# Tuning a minibinder against an Ammoniphilus (2Fe-2S)-binding protein

The target was a (2Fe-2S)-binding protein from an unclassified Ammoniphilus, possibly just one domain of it. The site combined a lysine-rich loop region with a short helical stretch and nearby strands.

Target sequence: MKKKSLSVGSLKPGSKVKSPVPSPTNISIPKQPEQMDQSIRISQGQSHFSITPVKHTTLLSAALEQKQSVEYKCMKGTCGKCTVKVLDGQSLLSAPNQQENKKLDGALSQGYRLACQAVIS

Starting minibinder, 71 residues: PIEEIKKLIKEVKGKPKEEKIKMLKEMTKKYKKQGIDPEIYAYLRIAYLAVEEDDDDVAEWALNKIEKILN

This is the structural model for those sequences.
Amino acid sequence: MKKKSLSVGSLKPGSKVKSPVPSPTNISIPKQPEQMDQSIRISQGQSHFSITPVKHTTLLSAALEQKQSVEYKCMKGTCGKCTVKVLDGQSLLSAPNQQENKKLDGALSQGYRLACQAVIS
Amino acid sequence: PIEEIKKLIKEVKGKPKEEKIKMLKEMTKKYKKQGIDPEIYAYLRIAYLAVEEDDDDVAEWALNKIEKILN
């Protein structure tokens, strides 16, 4: 009778705390570098776009380079046709400029920008 | 206010430039104070500024955006 039952080990696992519902790793955890707004999400009317930020470019230029069909005309901030709502990533964009204040006024406080004027930092 | 904006858009299409500017600007000022949908507000501003600049393409584009929101 060498020793004792081998069941000793199996007796302890019982009632563990299962608070960490997620596996030991972060599943679907957003607190990664993605919080640096690696994507800028915008809408224009019924269309939605996700743009990878490109430093020192306008939001419109980055969108067009990435084949996102954002509507525009003048690209000078004078016509307003490039108006978009920034859904996510506003912190990556320059402060609204005078052209944007003129065209959008109070809509700026609701996340509306001129894509041809908003510079990605 | 929705029906007023729809009526405005229909009426403004046949107006001369000066009347278009007057009508759109007045509506924009009225709805800025009433706190309407900021998207509609932005498009109203774009429309009247476009008419002032003789940019009928942008003016029509902006009015069309408003109509799509209201419909």

All structures and binding outcomes here were computed, and none was measured in an experiment. The binder met the target mainly through its third and fourth helices. Each round made substitutions in the best design so far, called the reference, and compared the variant with it.

## The acidic patch and the third helix

Round 1 combined glutamate 53 to methionine, aspartate 55 to tryptophan and valine 58 to lysine. When introduced into the binder, these were predicted to impair binding severely. Binder Glu53 and Asp55 had formed salt bridges with target Lys103 and Lys73, while Val58 had rested against target Lys73 and Cys79. The variant could not be placed reliably. Removing acids and adding a base beside target lysines probably spoiled the charge match, though no substitution could be blamed individually.

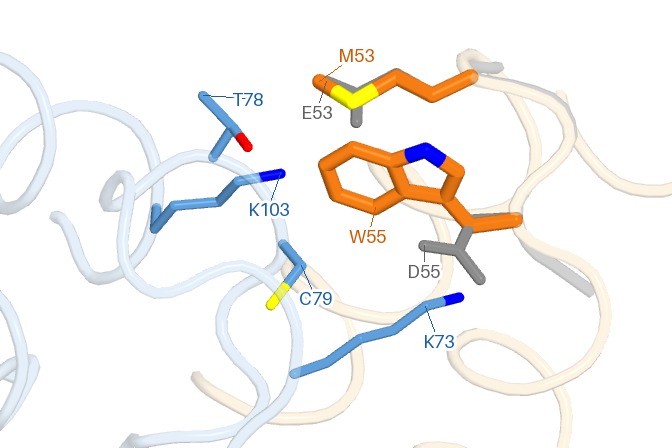
Glutamate 53 to methionine and aspartate 55 to tryptophan, overlaid on the earlier pose near target Lys73 and Lys103, with old side chains gray, new ones orange and target residues blue. Each close-up shows one of several predicted models, with close polar atoms joined by dashes; the text goes by what most predictions agree on, which may be fewer bonds.

In round 2, glutamate 39 to aspartate produced looser predicted binding than the starting reference. Binder Glu39 had lain against target Tyr112, and the variant had no dependable placement. Aspartate kept the charge but was one methylene shorter, suggesting that reach mattered here.

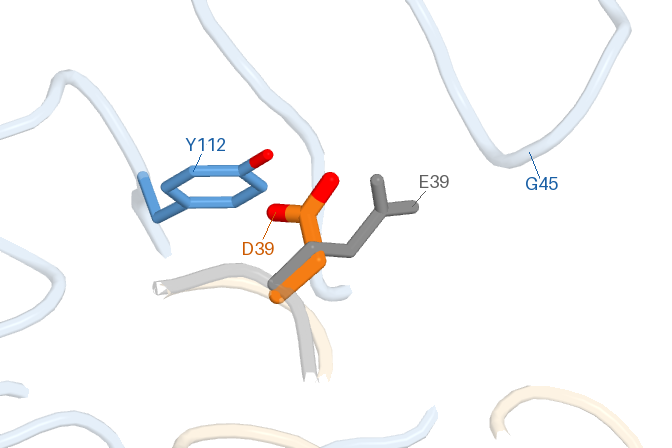
Glutamate 39 to aspartate, overlaid on the earlier pose near target Gly45 and Tyr112.

With leucine 49 to phenylalanine in round 3, predicted affinity rose sharply. The leucine had touched target Lys103, whereas the ring lay against both Lys102 and Lys103. Binder Arg45 also gained a salt bridge with target Asp105. Lysine has a long hydrocarbon stem beneath its charge, and the broader ring probably covered those stems better. This variant became the reference.

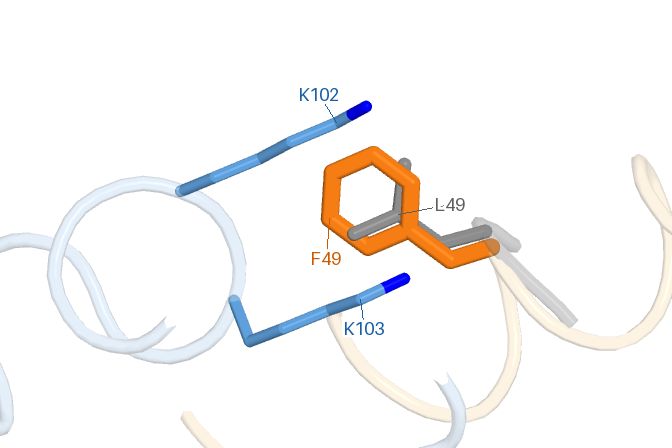
Leucine 49 to phenylalanine beside target Lys102 and Lys103.

Round 4 introduced glutamate 39 to arginine, isoleucine 46 to valine and aspartate 57 to glycine, which together were predicted to weaken binding greatly. In the reference, binder Glu39 met target Tyr112, Ile46 sat against Gly80 and Thr83, and Asp57 paired with Lys73 and Lys81. No trustworthy complex emerged. Reversing a charge, trimming a hydrophobic side chain and replacing a helical acid with flexible glycine could each have contributed.

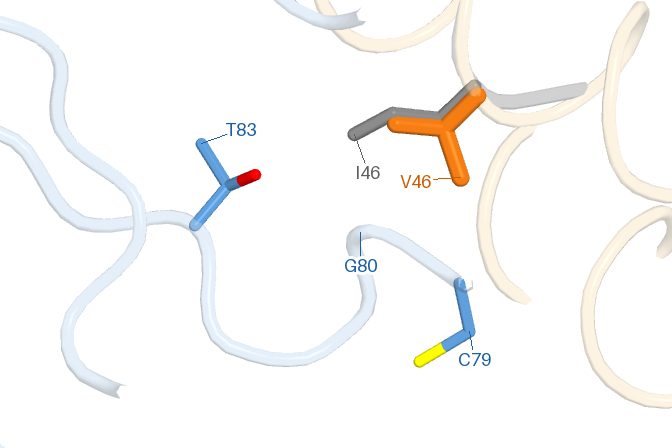
Isoleucine 46 to valine, overlaid on the earlier pose near target Cys79, Gly80 and Thr83.

## The surfaces facing target Asp105

In round 5, proline 38 to arginine, tyrosine 41 to glutamate and aspartate 55 to leucine produced much looser predicted binding than the reference. Binder Pro38 had nestled against target Gln110 and Tyr112, Tyr41 had hydrogen-bonded to Asp105, and Asp55 had paired with Lys73. The variant's position was uncertain. Plausibly, the new glutamate repelled target Asp105, while leucine could not replace the salt bridge.

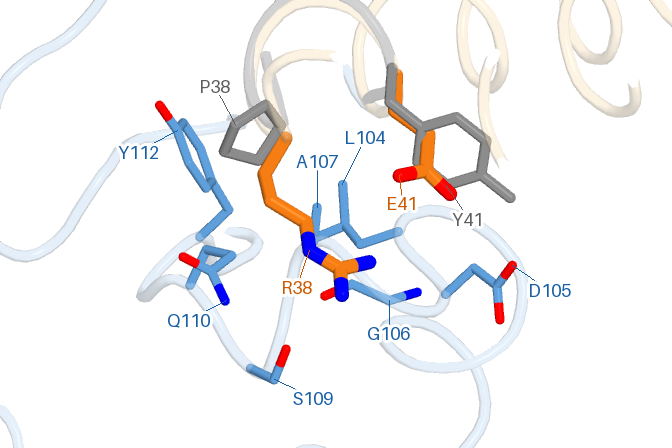
Proline 38 to arginine and tyrosine 41 to glutamate, overlaid on the earlier pose near target Asp105, Gln110 and Tyr112.

With tyrosine 41 to lysine, arginine 45 to threonine and glutamate 53 to alanine in round 6, predicted affinity fell. Binder Tyr41 and Arg45 had both held target Asp105, and Arg45 had also hydrogen-bonded to the backbone of Lys102 and Lys103. Glu53 had no stable partner in this reference. The variant docked differently, with Thr45 against target Lys81, Ala53 grazing Gly45 and Tyr112, and Lys41 near the like charge of Lys73. Losing the hold on Asp105 may have allowed the shift.

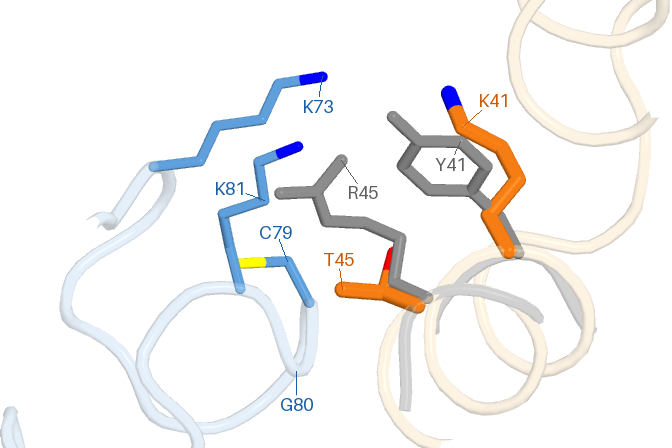
Arginine 45 to threonine and tyrosine 41 to lysine near target Lys73 and Lys81, with the old binder overlaid on the new pose.

## The fourth helix and the outer surface

Round 7 brought lysine 17 to arginine, lysine 22 to arginine and aspartate 57 to glutamate, a set predicted to improve binding. Binder positions 17 and 22 had no lasting target contact before or after. Glu57 kept the salt bridges to target Lys73 and Lys81 and now also packed against Lys73. Its extra length offered a possible explanation, but was never tested alone. All three substitutions entered the reference.

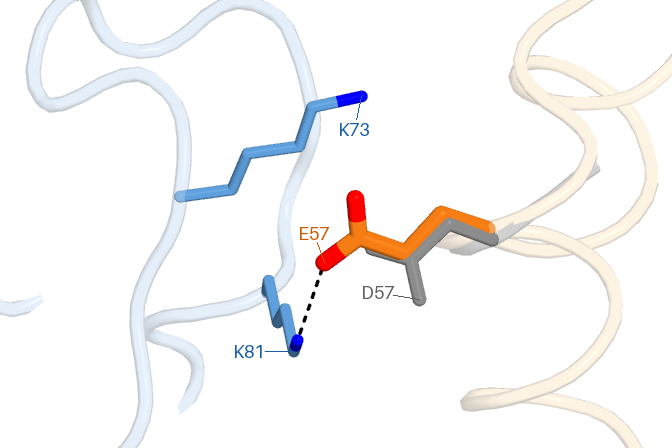
Aspartate 57 to glutamate beside target Lys73 and Lys81.

In round 8, isoleucine 2 to leucine, isoleucine 9 to valine and lysine 65 to methionine produced tighter predicted binding than the reference. Binder positions 2 and 9 stayed out of the interface. Position 65 gave up a salt bridge with target Glu71 and only brushed Gln44 and Gly45. Elsewhere, binder Glu39 gained a hydrogen bond to target Tyr112, and Val58 gained packing against Lys73. The binder may have settled better, although the contacts did not reveal which substitution was responsible. All three were carried forward.

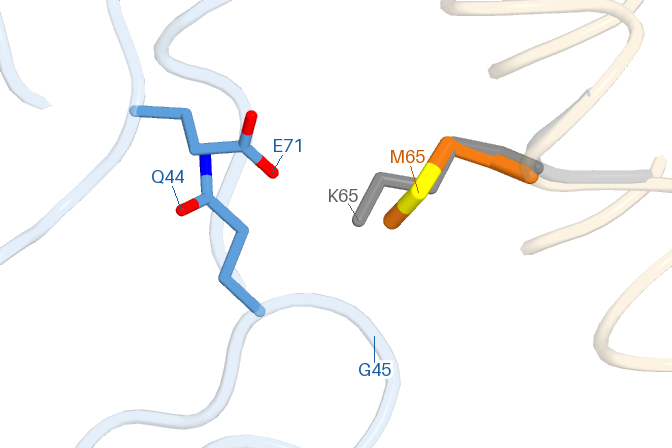
Lysine 65 to methionine near target Gln44, Gly45 and Glu71.

## The center of the interface and its rim

With isoleucine 46 to valine, phenylalanine 49 to asparagine and glutamate 57 to serine in round 9, predicted affinity dropped steeply. Binder Val46 still touched target Gly80 but no longer Thr83. Asn49 met Lys103 and hydrogen-bonded to its backbone but lost Lys102, and Ser57 offered a hydrogen bond to Lys73 in place of the salt bridges.

Binder Pro38 also lost target Ala107 and Tyr112, and Glu39 lost its hydrogen bond. New contacts from binder Ala42 to target Tyr112 and from Tyr43 to the Gly45 backbone apparently could not compensate for the smaller side chains.

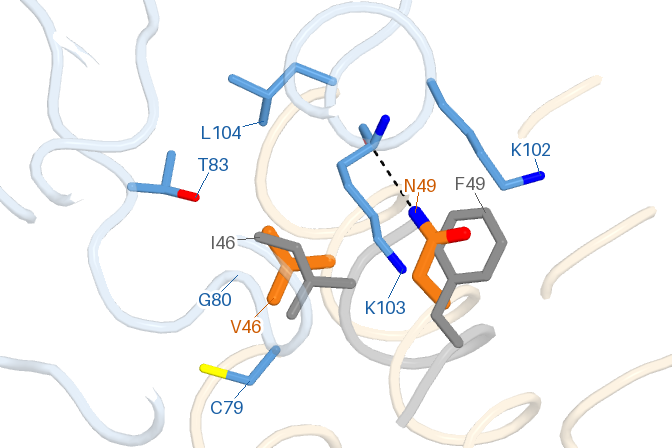
Isoleucine 46 to valine and phenylalanine 49 to asparagine near target Gly80, Thr83, Lys102 and Lys103.

Round 10 introduced proline 38 to tyrosine, valine 58 to tryptophan and tryptophan 61 to histidine, which were predicted to impair binding heavily. Binder Pro38 had fitted against target Ala107, Gln110 and Tyr112, and Val58 against Lys73, Cys79 and Lys81. Trp61 had covered Lys81 and hydrogen-bonded to Glu71. The variant found no reliable placement. Large rings may have crowded the first two sites, while histidine offered less surface at the third.

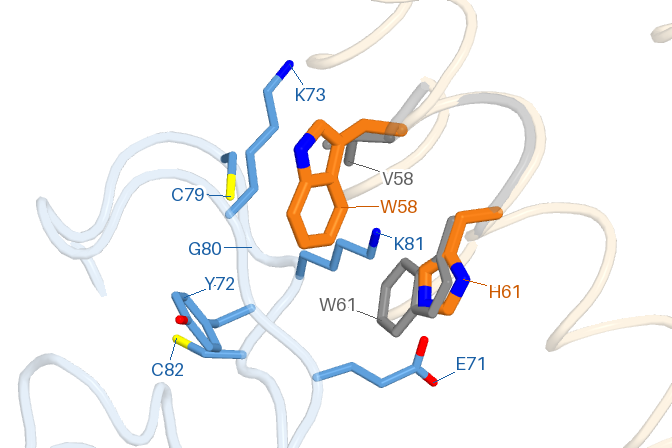
Valine 58 to tryptophan and tryptophan 61 to histidine, overlaid on the earlier pose near target Glu71, Lys73, Cys79 and Lys81.

In round 11, glutamate 26 to aspartate, glutamate 53 to aspartate and lysine 68 to arginine produced predicted binding roughly equivalent to the reference. Binder position 26 remained out of contact, and Arg68 grazed target Glu71 as well as Gln46, which the lysine had brushed. Asp53 lost the salt bridge that Glu53 made with target Lys103 in this reference, suggesting that this pairing contributed little. The reference was retained.

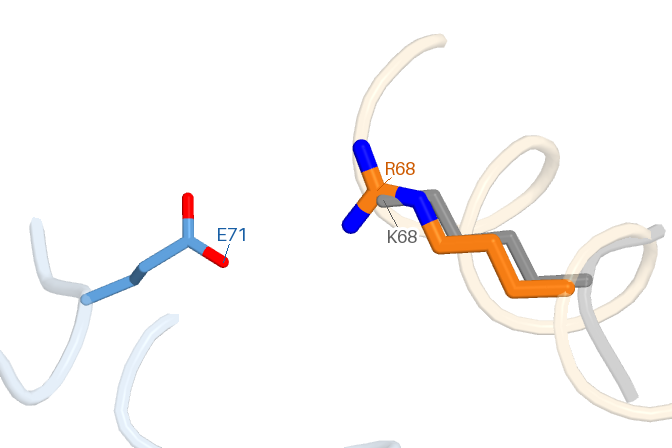
Lysine 68 to arginine near target Glu71.

With tyrosine 41 to leucine, arginine 45 to tyrosine and glutamate 53 to aspartate in round 12, predicted affinity fell a long way. The original binder residues had bonded to target Asp105, the backbone of Lys102 and Lys103, and the Lys103 side chain. The variant could not be positioned with confidence. Since Asp53 had been tolerated in round 11, losing the Tyr41 hydroxyl and the Arg45 charge was the likelier cause.

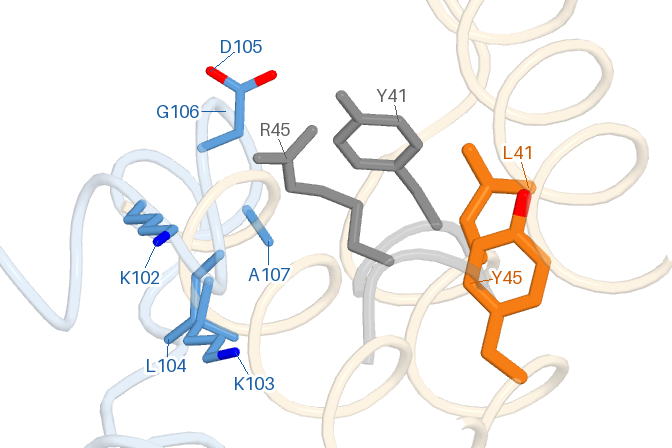
Arginine 45 to tyrosine and tyrosine 41 to leucine, overlaid on the earlier pose near target Lys102, Lys103 and Asp105.

Round 13 combined arginine 45 to alanine, isoleucine 46 to proline and glutamate 57 to leucine, and binding was predicted to suffer badly. These binder positions had engaged the target around Asp105, Gly80 and Lys73, respectively. No credible complex was obtained. Alanine and leucine could not form the former salt bridges, and a proline within the third helix may have distorted it.

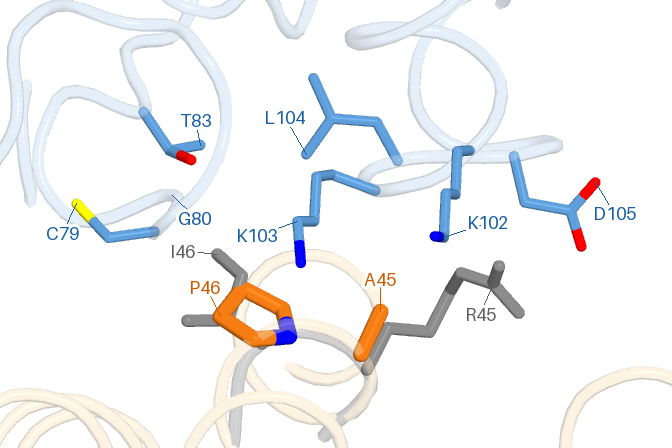
Isoleucine 46 to proline and arginine 45 to alanine, overlaid on the earlier pose near target Gly80, Thr83 and Asp105.

In round 14, alanine 42 to glutamate alone produced far looser predicted binding than the reference. Binder Ala42 had only lightly touched target Leu104 and Ala107, yet the variant had no dependable placement. A long, charged side chain probably did not fit against these nonpolar neighbors. A residue with little contact can still matter by leaving room.

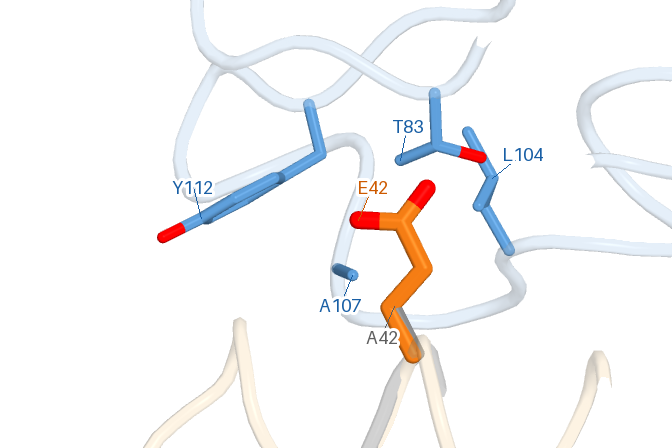
Alanine 42 to glutamate, overlaid on the earlier pose near target Thr83, Leu104, Ala107 and Tyr112.

With lysine 33 to arginine, alanine 50 to serine and glutamate 53 to aspartate in round 15, predicted affinity stayed about where it was. Binder position 33 remained free of the target, and Ser50 made a new but faint contact with target Cys79. Asp53 again gave up the salt bridge to target Lys103, supporting the inference that it was dispensable. None of these was carried forward.

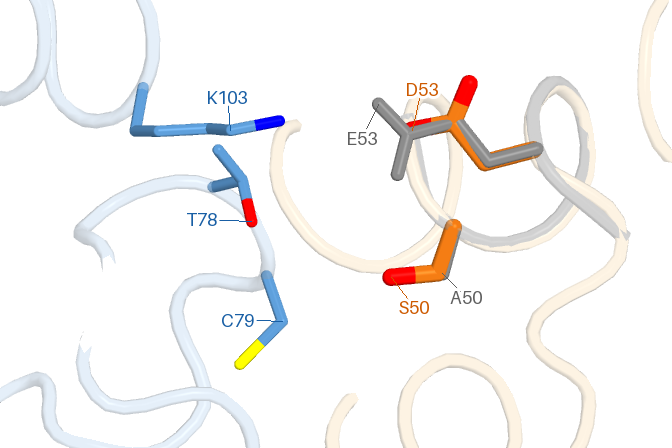
Glutamate 53 to aspartate and alanine 50 to serine near target Thr78, Cys79 and Lys103.

## The contact with target Lys102 and Lys103, and positions beyond the site

Round 16 introduced phenylalanine 49 to lysine, which was predicted to impair binding strongly. Binder Lys49 still lay against target Lys103 but no longer Lys102. Binder Pro38 also lost target Ala107, and Glu39 its hydrogen bond to Tyr112. A narrow, positive side chain presumably suited neighboring lysines poorly. Of the residues tried at position 49, only phenylalanine spanned both.

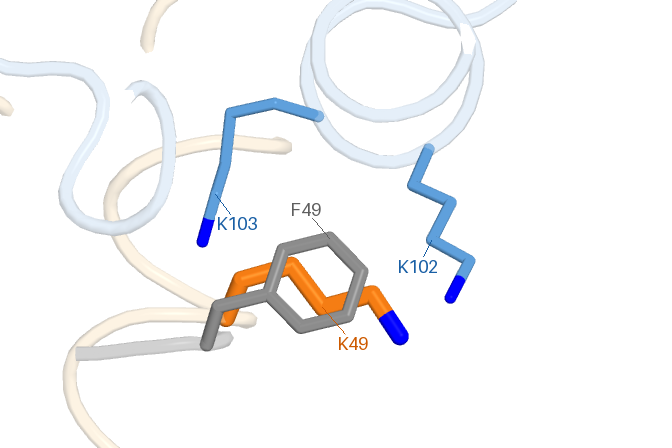
Phenylalanine 49 to lysine beside target Lys102 and Lys103.

In round 17, lysine 7 to arginine, proline 16 to asparagine and glutamate 26 to aspartate produced essentially the same predicted binding as the reference. None of these binder positions held a lasting target contact before or after, which fitted the neutral result. The reference stood.

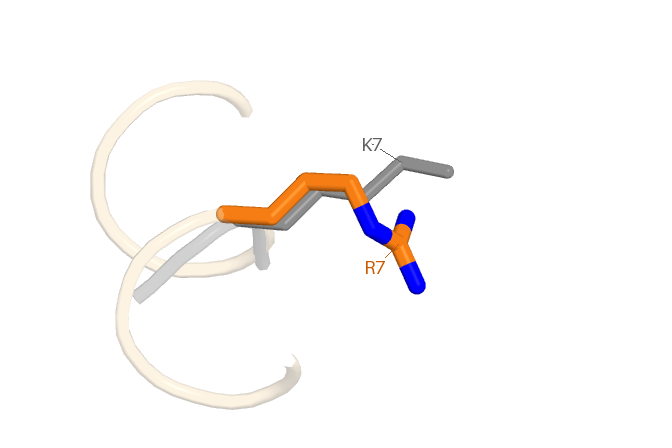
Lysine 7 to arginine, with no target residue close enough to be drawn.

With arginine 45 to tyrosine in round 18, predicted affinity fell sharply. Binder Tyr45 rested against target Lys103 and Asp105, but made neither the salt bridge to Asp105 nor the hydrogen bonds to the Lys102 and Lys103 backbone. Binder Phe49 lost target Lys102, and Pro38 lost Ala107. Binder Glu39 swapped its hydrogen bond to target Tyr112 for one made through its own backbone, and both Glu39 and Tyr43 reached the target Gly45 backbone. These rearrangements apparently could not replace arginine's charge and hydrogen-bond donors.

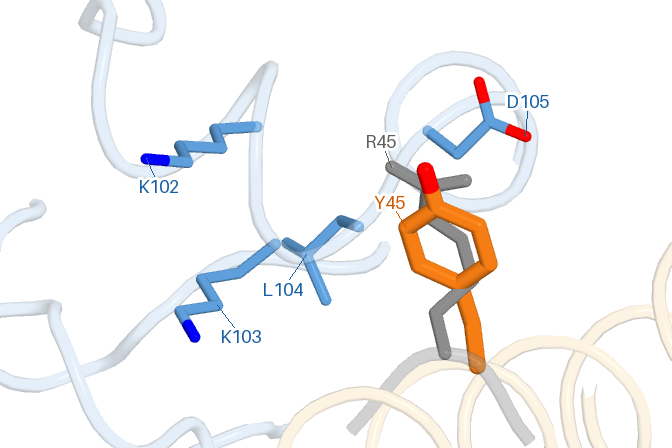
Arginine 45 to tyrosine near target Lys102, Lys103 and Asp105.

## What the target wants from a binder

The best design was the reference established in round 8. It carried Phe49 from round 3; Arg17, Arg22 and Glu57 from round 7; and Leu2, Val9 and Met65 from round 8. Its predicted binding was far better than that of the start, and its interface was modelled with confidence.

Final sequence: PLEEIKKLVKEVKGKPREEKIRMLKEMTKKYKKQGIDPEIYAYLRIAYFAVEEDDDEVAEWALNMIEKILN

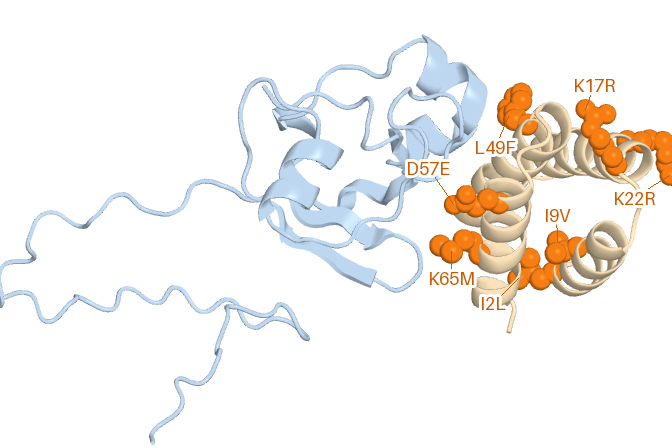
The whole final complex, with the target pale blue, the binder pale orange and side chains that differ from the start shown as orange spheres.

The clearest lessons came from single substitutions. The predictions favored an aromatic ring at binder position 49, across target Lys102 and Lys103, and arginine at 45, linking that backbone to Asp105. They also preferred glutamate to aspartate at 39, against target Tyr112, and small, nonpolar alanine to glutamate at 42.

Other preferences rested on grouped substitutions and were less certain. The predictions favored binder acids at 55 and 57 facing target Lys73, with 57 also reaching Lys81, and the hydrogen-bonding Tyr41 at target Asp105. They supported keeping binder Pro38, Ile46, Val58 and Trp61 for close packing. Binder Lys32 also paired with target Asp105 but was never varied, while the salt bridges from positions 53 and 65 appeared expendable.

Overall, the predictions argued against placing positive charge beside the target's lysines, stripping away the partners of its Asp105, shrinking the central hydrophobic side chains, or forcing bulk into positions where the two proteins already lay close.